Q: The target is an excisionase-family DNA binding domain-containing protein from Pseudonocardiaceae, with this sequence: MTAPSHRTTAPQQDPPSRLYTPAEAADILTVRESWLRRQAGQRRIPCTFLGKHLRFSDADIQQIIAAGSRPTSGRRRTRRR

The starting antibody Fv, numbered sequentially along each chain, is: VH: QVQLVQSGPEVKKPGTSMKISCKASGFTSGIDYIQWVRQARGQRLEWIGWINVDDDEANYAQKFQERVTITRDMSTSTAYMELSSLRSEDTAVYYCAAAESGRAGFAYWGQGTLVTVSS VL: DIQMTQSPSSLSASVGDRVTITCRASQSVYSFLNWYQQKPGRAPKLLIYAASRLQSGVPSRFSGSGSGTDFTLTISSLQPEDFATYYCQQIARRPRTFGQGTKLEIK

A: Every structure and effect described here is a prediction, and none rests on measured binding.

Q: What does the first trial, heavy A99->L, do to binding?

A: It is predicted to impair it. Leucine adds hydrophobic bulk to CDR-H3, but neither version settles into a reliable position on the target, so no contact explains the decline. The starting sequence remains the working design.

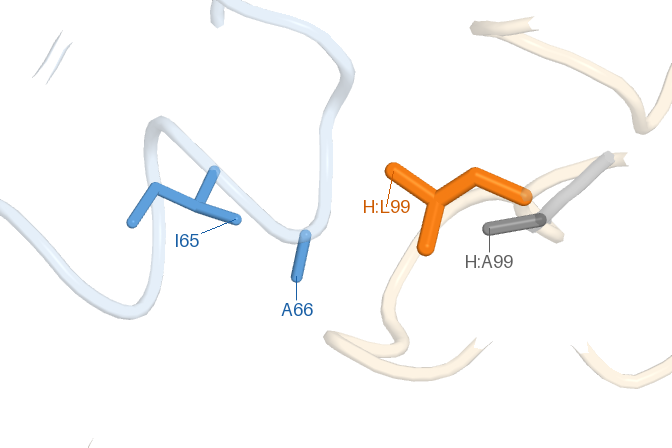
Heavy A99->L near target I65 and A66, with the old binder laid onto the new pose, the old side chain gray, the new one orange and target residues blue. Each close-up shows one of several predicted models, with close polar atoms joined by dashes; the text follows the consensus of the predictions, so the two can differ.

Q: Would ordering heavy Y33->S with light R53->K and A92->I give me a better binder?

A: No, a worse one is predicted. These substitutions remove a ring from CDR-H1, keep a positive charge in CDR-L2 and add bulk to CDR-L3. The binding arrangement stays uncertain, and their effects cannot be separated.

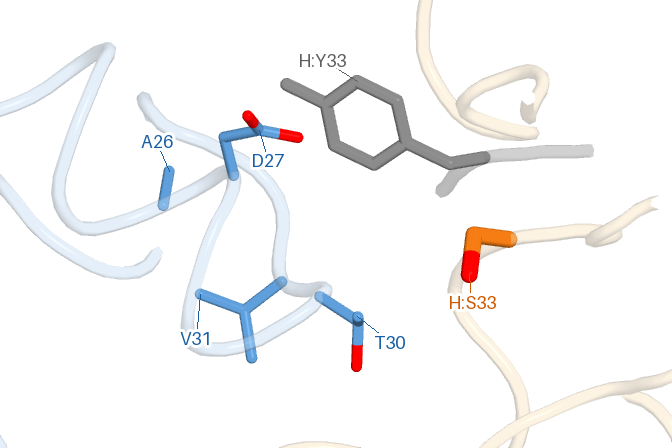
Heavy Y33->S with target A26, D27, T30 and V31.

Q: Would heavy F27->S with light F32->P and R96->Y compromise the hold on the target?

A: Yes, the predicted hold is weaker. CDR-H1 and CDR-L1 each lose an aromatic ring, while CDR-L3 trades a charge for one. Again there are no trustworthy contacts to compare.

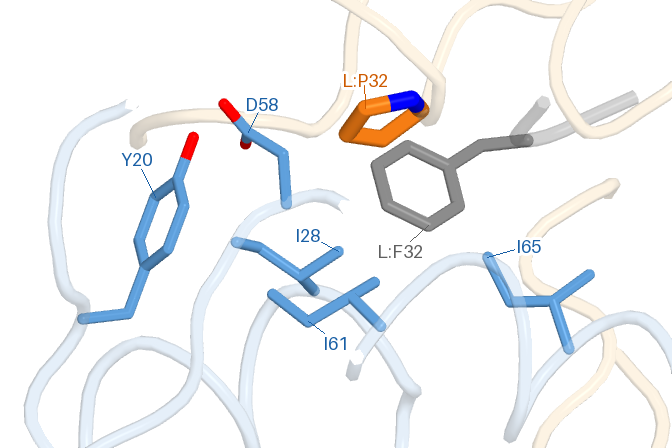
Light F32->P with target Y20, I28, D58, I61 and I65.

Q: Following heavy D55->E, how does the binder compare with the working design?

A: It is predicted to bind better, and becomes the working design. Lengthening this CDR-H2 acid by one carbon yields a well-defined complex. Heavy E55 itself lies near target E33, where like charges should repel, so its own contact does not explain the gain.

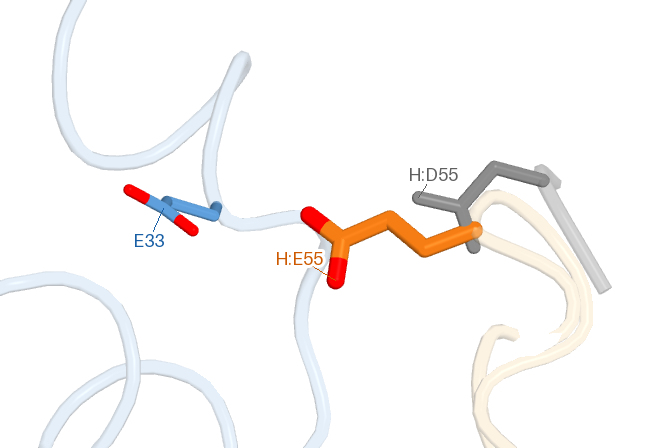
Heavy D55->E beside target E33.

Q: Briefly, how does heavy G102->D affect binding?

A: It greatly impairs predicted binding. The CDR-H3 glycine makes a backbone-to-backbone hydrogen bond with target L29, and with aspartate the binder has no clear placement. Having no side chain may be what lets glycine bring the backbones together.

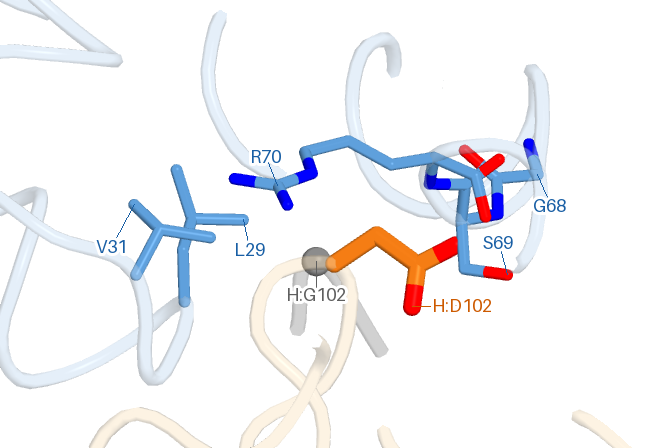
Heavy G102->D laid onto the earlier pose, near target L29, V31 and S69.

Q: Would I get a better binder with light F32->P, Y49->W and R94->G?

A: No, a far worse one in the prediction. Light F32 rests against target Y20, I28, D58, I61 and I65, light framework residue Y49 against target I65, and light R94 in CDR-L3 forms a salt bridge with target D27. The variant removes a ring, enlarges another and drops the charge, and its placement becomes uncertain. Any of the three could contribute.

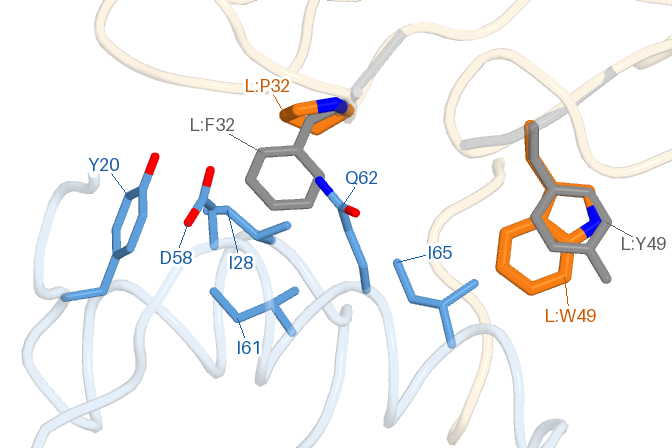
Light F32->P and Y49->W laid onto the earlier pose, near target Y20, I28, I61 and I65.

Q: Is heavy R103->Y likely to loosen the grip?

A: Yes, the modelled grip is much weaker. This CDR-H3 arginine lies against target S69, and tyrosine leaves no dependable complex. A rigid, neutral ring may be a poor replacement for a flexible, charged chain, though that modest contact hardly explains so large a loss.

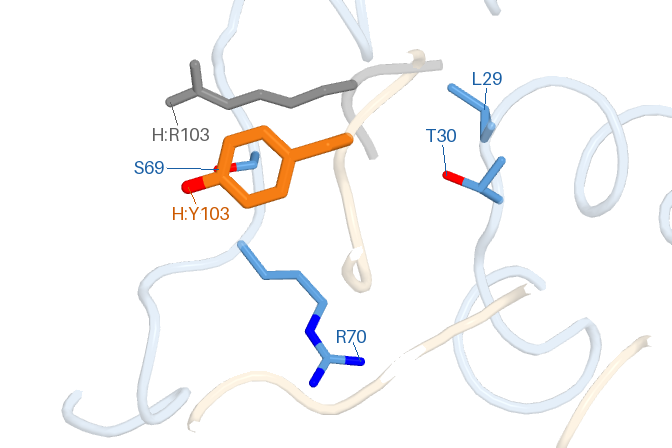
Heavy R103->Y laid onto the earlier pose, near target L29, T30, S69 and R70.

Q: How does the binder compare after heavy D32->G, S101->R and R103->K?

A: It is expected to bind worse. Heavy D32 in CDR-H1 contacts target V31 and R32, holding the latter through a salt bridge and a hydrogen bond to its backbone. Heavy S101 touches target V31, and heavy R103 target S69. The variant has no settled position. Removing an acid and adding a base near an arginine could be costly, but no substitution is isolated.

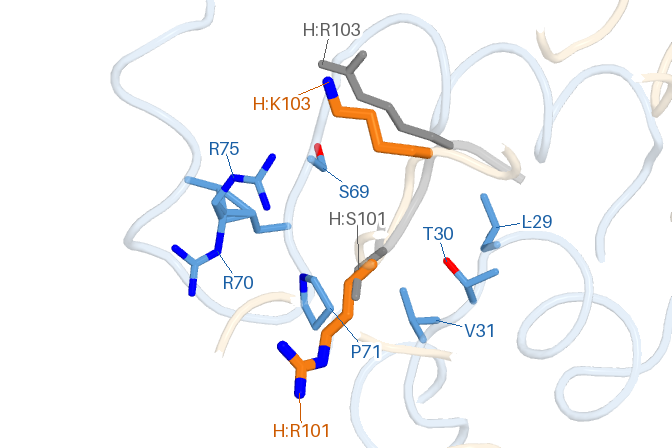
Heavy S101->R and R103->K near target T30, V31, S69 and R70.

Q: What does light R96->Q do to binding?

A: It impairs it in the model. The CDR-L3 arginine donates a hydrogen bond to the backbone of target D27, whereas glutamine keeps no consistent contact. Light Y30 also loses its hydrogen bond to the backbone of target P16. Glutamine is shorter and neutral, so reach or charge may matter.

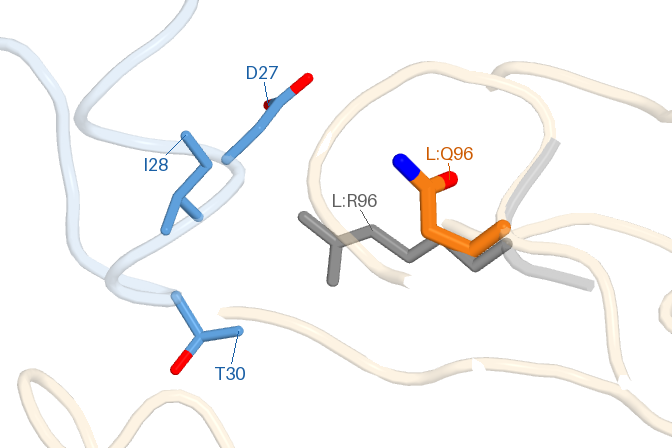
Light R96->Q with target D27, I28 and T30.

Q: Would ordering light Y30->D get me a better binder?

A: Yes, a far better one is predicted, and it becomes the working design. In CDR-L1, the tyrosine bonds to the backbone of target P16 and leans on target R18 and D58. Aspartate instead hydrogen-bonds to target Y20, and still touches target D58 despite their like charges.

New hydrogen bonds appear nearby: light S31 to target D58, the light A50 backbone to target Q62, and light R53 to that glutamine's backbone. Heavy E55 no longer sits close to target E33. The cost is the packing of heavy D32 on target R32 and of light Y49 on target I65. The smaller residue may let the light chain seat more favorably.

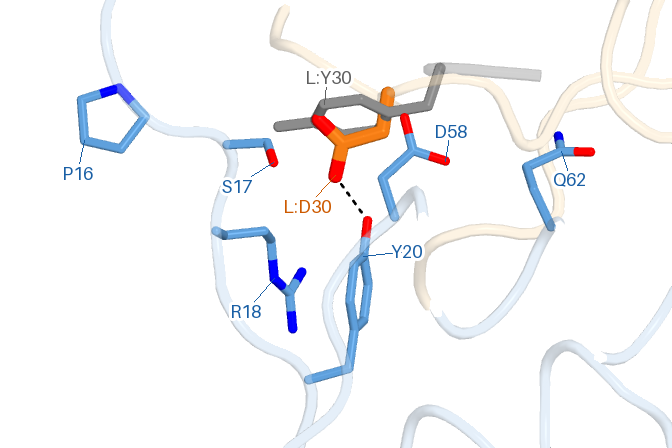
Light Y30->D with target P16, R18, Y20, D58 and Q62.

Q: Would light D30->E compromise the hold?

A: Yes, severely, according to the prediction. Glutamate keeps the hydrogen bond to target Y20 and the packing on target D58, and even eases the close approach of like charges. The contacts therefore do not explain the loss, although it suggests that length matters as well as charge.

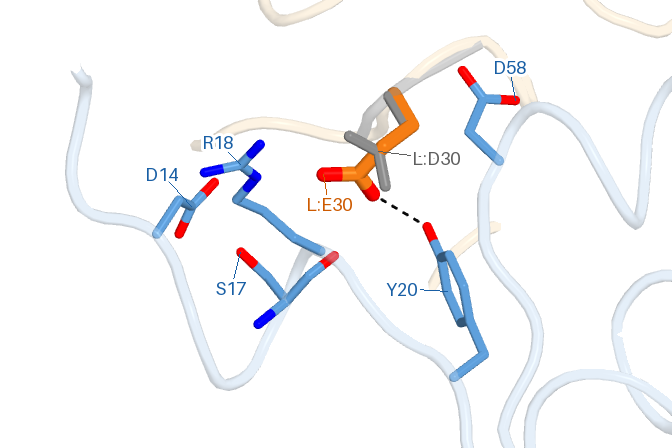
Light D30->E with target R18, Y20 and D58.

Q: Where do heavy D32->E with light D30->F and F32->H leave the binder against the working design?

A: It is predicted to bind far worse, with no convincing placement. The trial lengthens the acid paired with target R32, removes the hydrogen-bonding group facing target Y20, and puts a more polar ring where light F32 meets target Y20, I28, D58 and I61. Each could plausibly hurt.

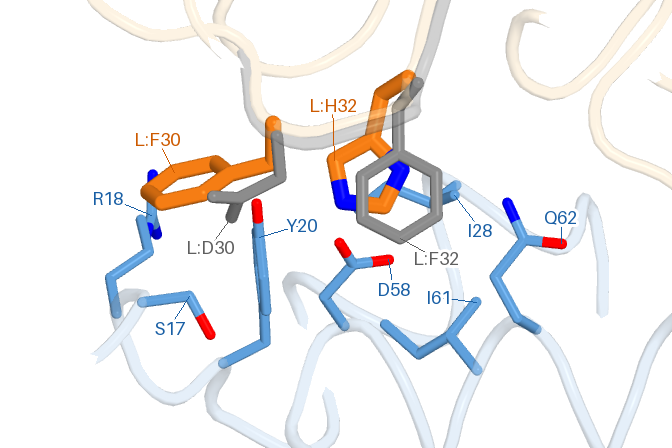
Light F32->H and D30->F laid onto the earlier pose, near target Y20, I28, D58 and I61.

Q: Briefly, does heavy F106->Y affect binding?

A: It has essentially no predicted effect. Either ring at this CDR-H3 position only grazes target T30, so the added hydroxyl seems to have little to gain or disturb. The working design keeps phenylalanine.

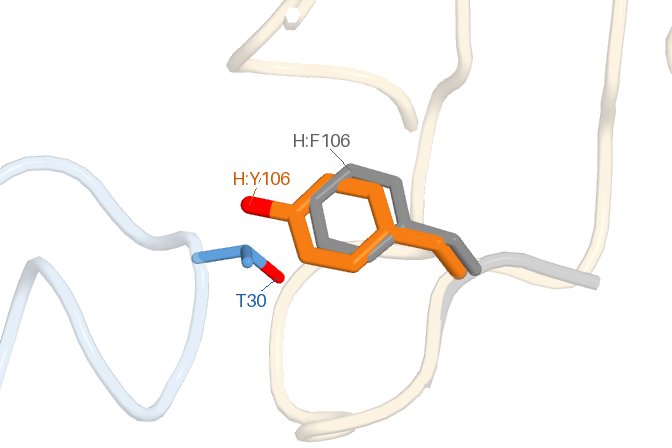
Heavy F106->Y beside target T30.

Q: Would heavy G102->E be a better binder to order?

A: No, it is expected to be far worse. As with aspartate, a well-defined complex with a backbone bond to target L29 gives way to an uncertain one. Both replacements are acids, so bulk, charge and lost backbone freedom all remain possible causes.

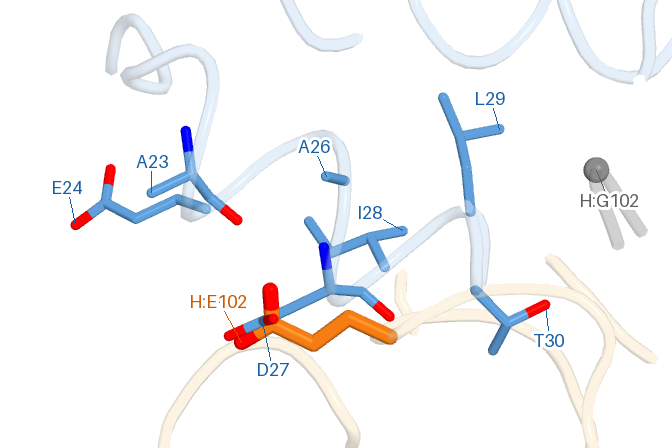
Heavy G102->E laid onto the earlier pose, near target D27, I28, L29 and T30.

Q: Would heavy E100->I with light D30->V and F32->R weaken the hold?

A: Yes, the computed hold is far weaker, and the binder has no firm position. Heavy E100 in CDR-H3 bonds to target T30 through its backbone, which isoleucine could in principle do too. Valine, however, cannot replace the side-chain bond to target Y20, and arginine brings charge to the largely hydrophobic patch around target I28 and I61. Their individual costs are unknown.

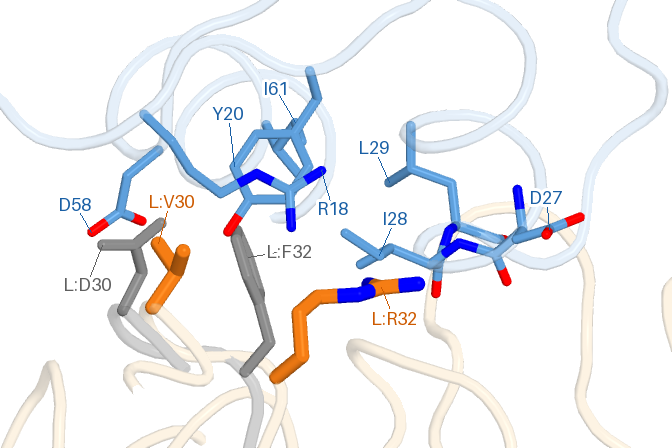
Light F32->R and D30->V laid onto the earlier pose, near target Y20, I28, D58 and I61.

Q: Following heavy D54->E with light R93->S and R96->K, how does the binder compare?

A: It is predicted to bind better, and all three substitutions enter the working design. In CDR-L3, light R93 sits near the like charge of target R18, while serine hydrogen-bonds to that arginine. Light K96 keeps the bond to the backbone of target D27 and adds a salt bridge to its side chain. In CDR-H2, heavy E54 still lies against target R32 but loses the aspartate's salt bridge.

Elsewhere, heavy Y33 gains a hydrogen bond to the backbone of target V31, heavy W50 gains one to target D27, and light Y49 regains its contact with target I65. Better charge matching is a plausible reason, but the credit belongs to the set.

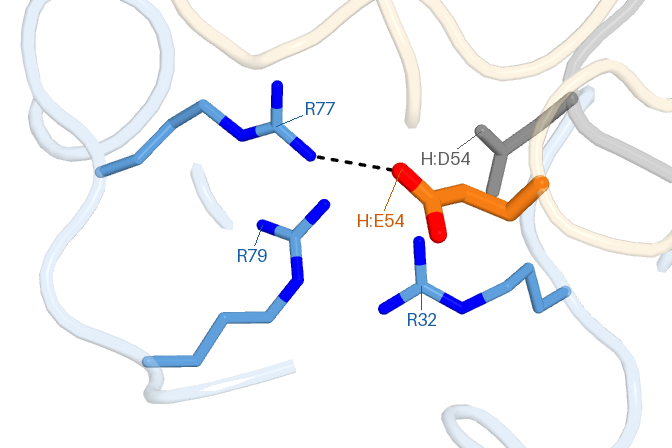
Heavy D54->E with target R32, R77 and R79.

Q: What does light F32->L do to binding?

A: Predicted binding stays about the same. Leucine still covers target Y20 and I28 but no longer reaches target D58 or I61. Light S31 gains a backbone bond to target D58, while light S31, A50 and R53 each lose a hydrogen bond to target Q62. Hydrophobic cover of the first two residues may be enough. The working design keeps phenylalanine.

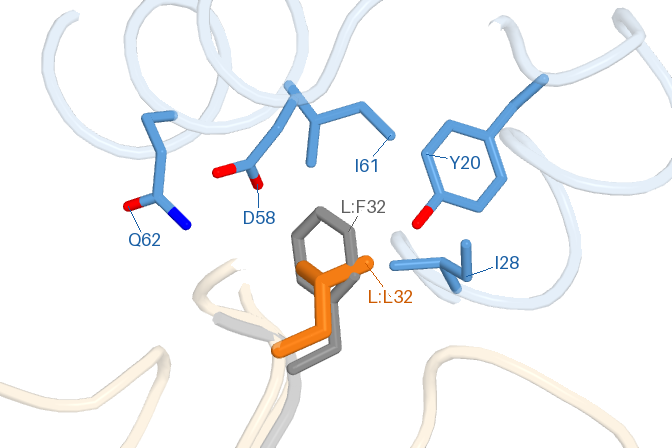
Light F32->L with target Y20, I28, D58, I61 and Q62.

Q: Would ordering light D30->L improve on what I have?

A: No, the predicted binder is far worse. Leucine touches target Y20 and D58 but cannot hydrogen-bond to the tyrosine, and light A50 and R53 lose their bonds to target Q62. That may be only part of the story, since glutamate keeps the tyrosine bond and also fares badly. The site appears to favor a side chain both short and polar.

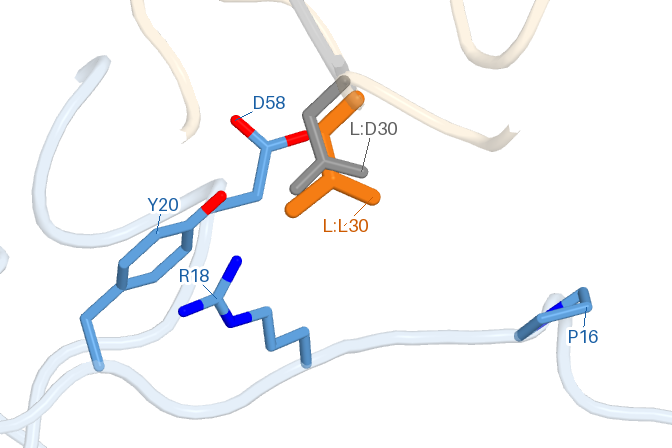
Light D30->L with target P16, R18, Y20 and D58.

Q: Which design is best overall?

A: The one carrying heavy D54->E and D55->E with light Y30->D, R93->S and R96->K. It has a confidently modelled interface and is predicted to bind far better than the start.

Its sequence is: VH: QVQLVQSGPEVKKPGTSMKISCKASGFTSGIDYIQWVRQARGQRLEWIGWINVEEDEANYAQKFQERVTITRDMSTSTAYMELSSLRSEDTAVYYCAAAESGRAGFAYWGQGTLVTVSS VL: DIQMTQSPSSLSASVGDRVTITCRASQSVDSFLNWYQQKPGRAPKLLIYAASRLQSGVPSRFSGSGSGTDFTLTISSLQPEDFATYYCQQIASRPKTFGQGTKLEIK

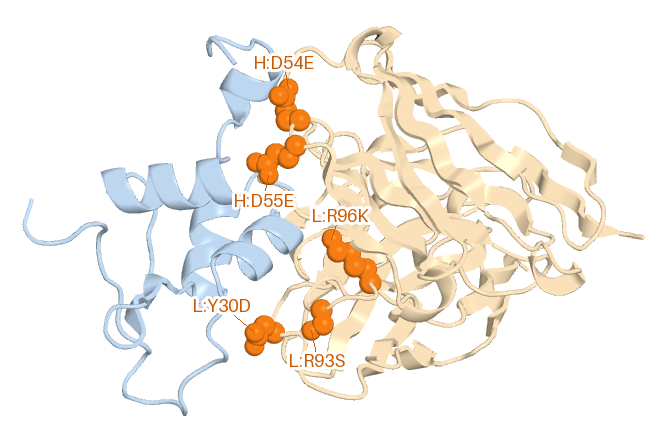
The whole final complex, with the target pale blue, the binder pale orange and the side chains that differ from the start as orange spheres.

Q: What does this target want from a binder?

A: Around target Y20, I28 and D58, the predictions favor aspartate at light 30 and a hydrophobic residue, phenylalanine or leucine, at light 32. Along the neighboring helix, light S31, A50 and R53 bond to target Q62, and light Y49 and R53 cover target I65.

The favored design also matches charges: light R94 and K96 pair with target D27, heavy D32 with target R32, and neutral light S93 faces target R18. Heavy E55 is preferred to aspartate, for unclear reasons. Target L29 to V31 offer backbone hydrogen bonds to heavy Y33, S101 and G102, with glycine preferred at that last position and arginine beside it at heavy 103.

The predictions argue against acids at heavy 102, tyrosine at heavy 103, glutamine at light 96, and longer or hydrophobic side chains at light 30, even one as similar to aspartate as glutamate.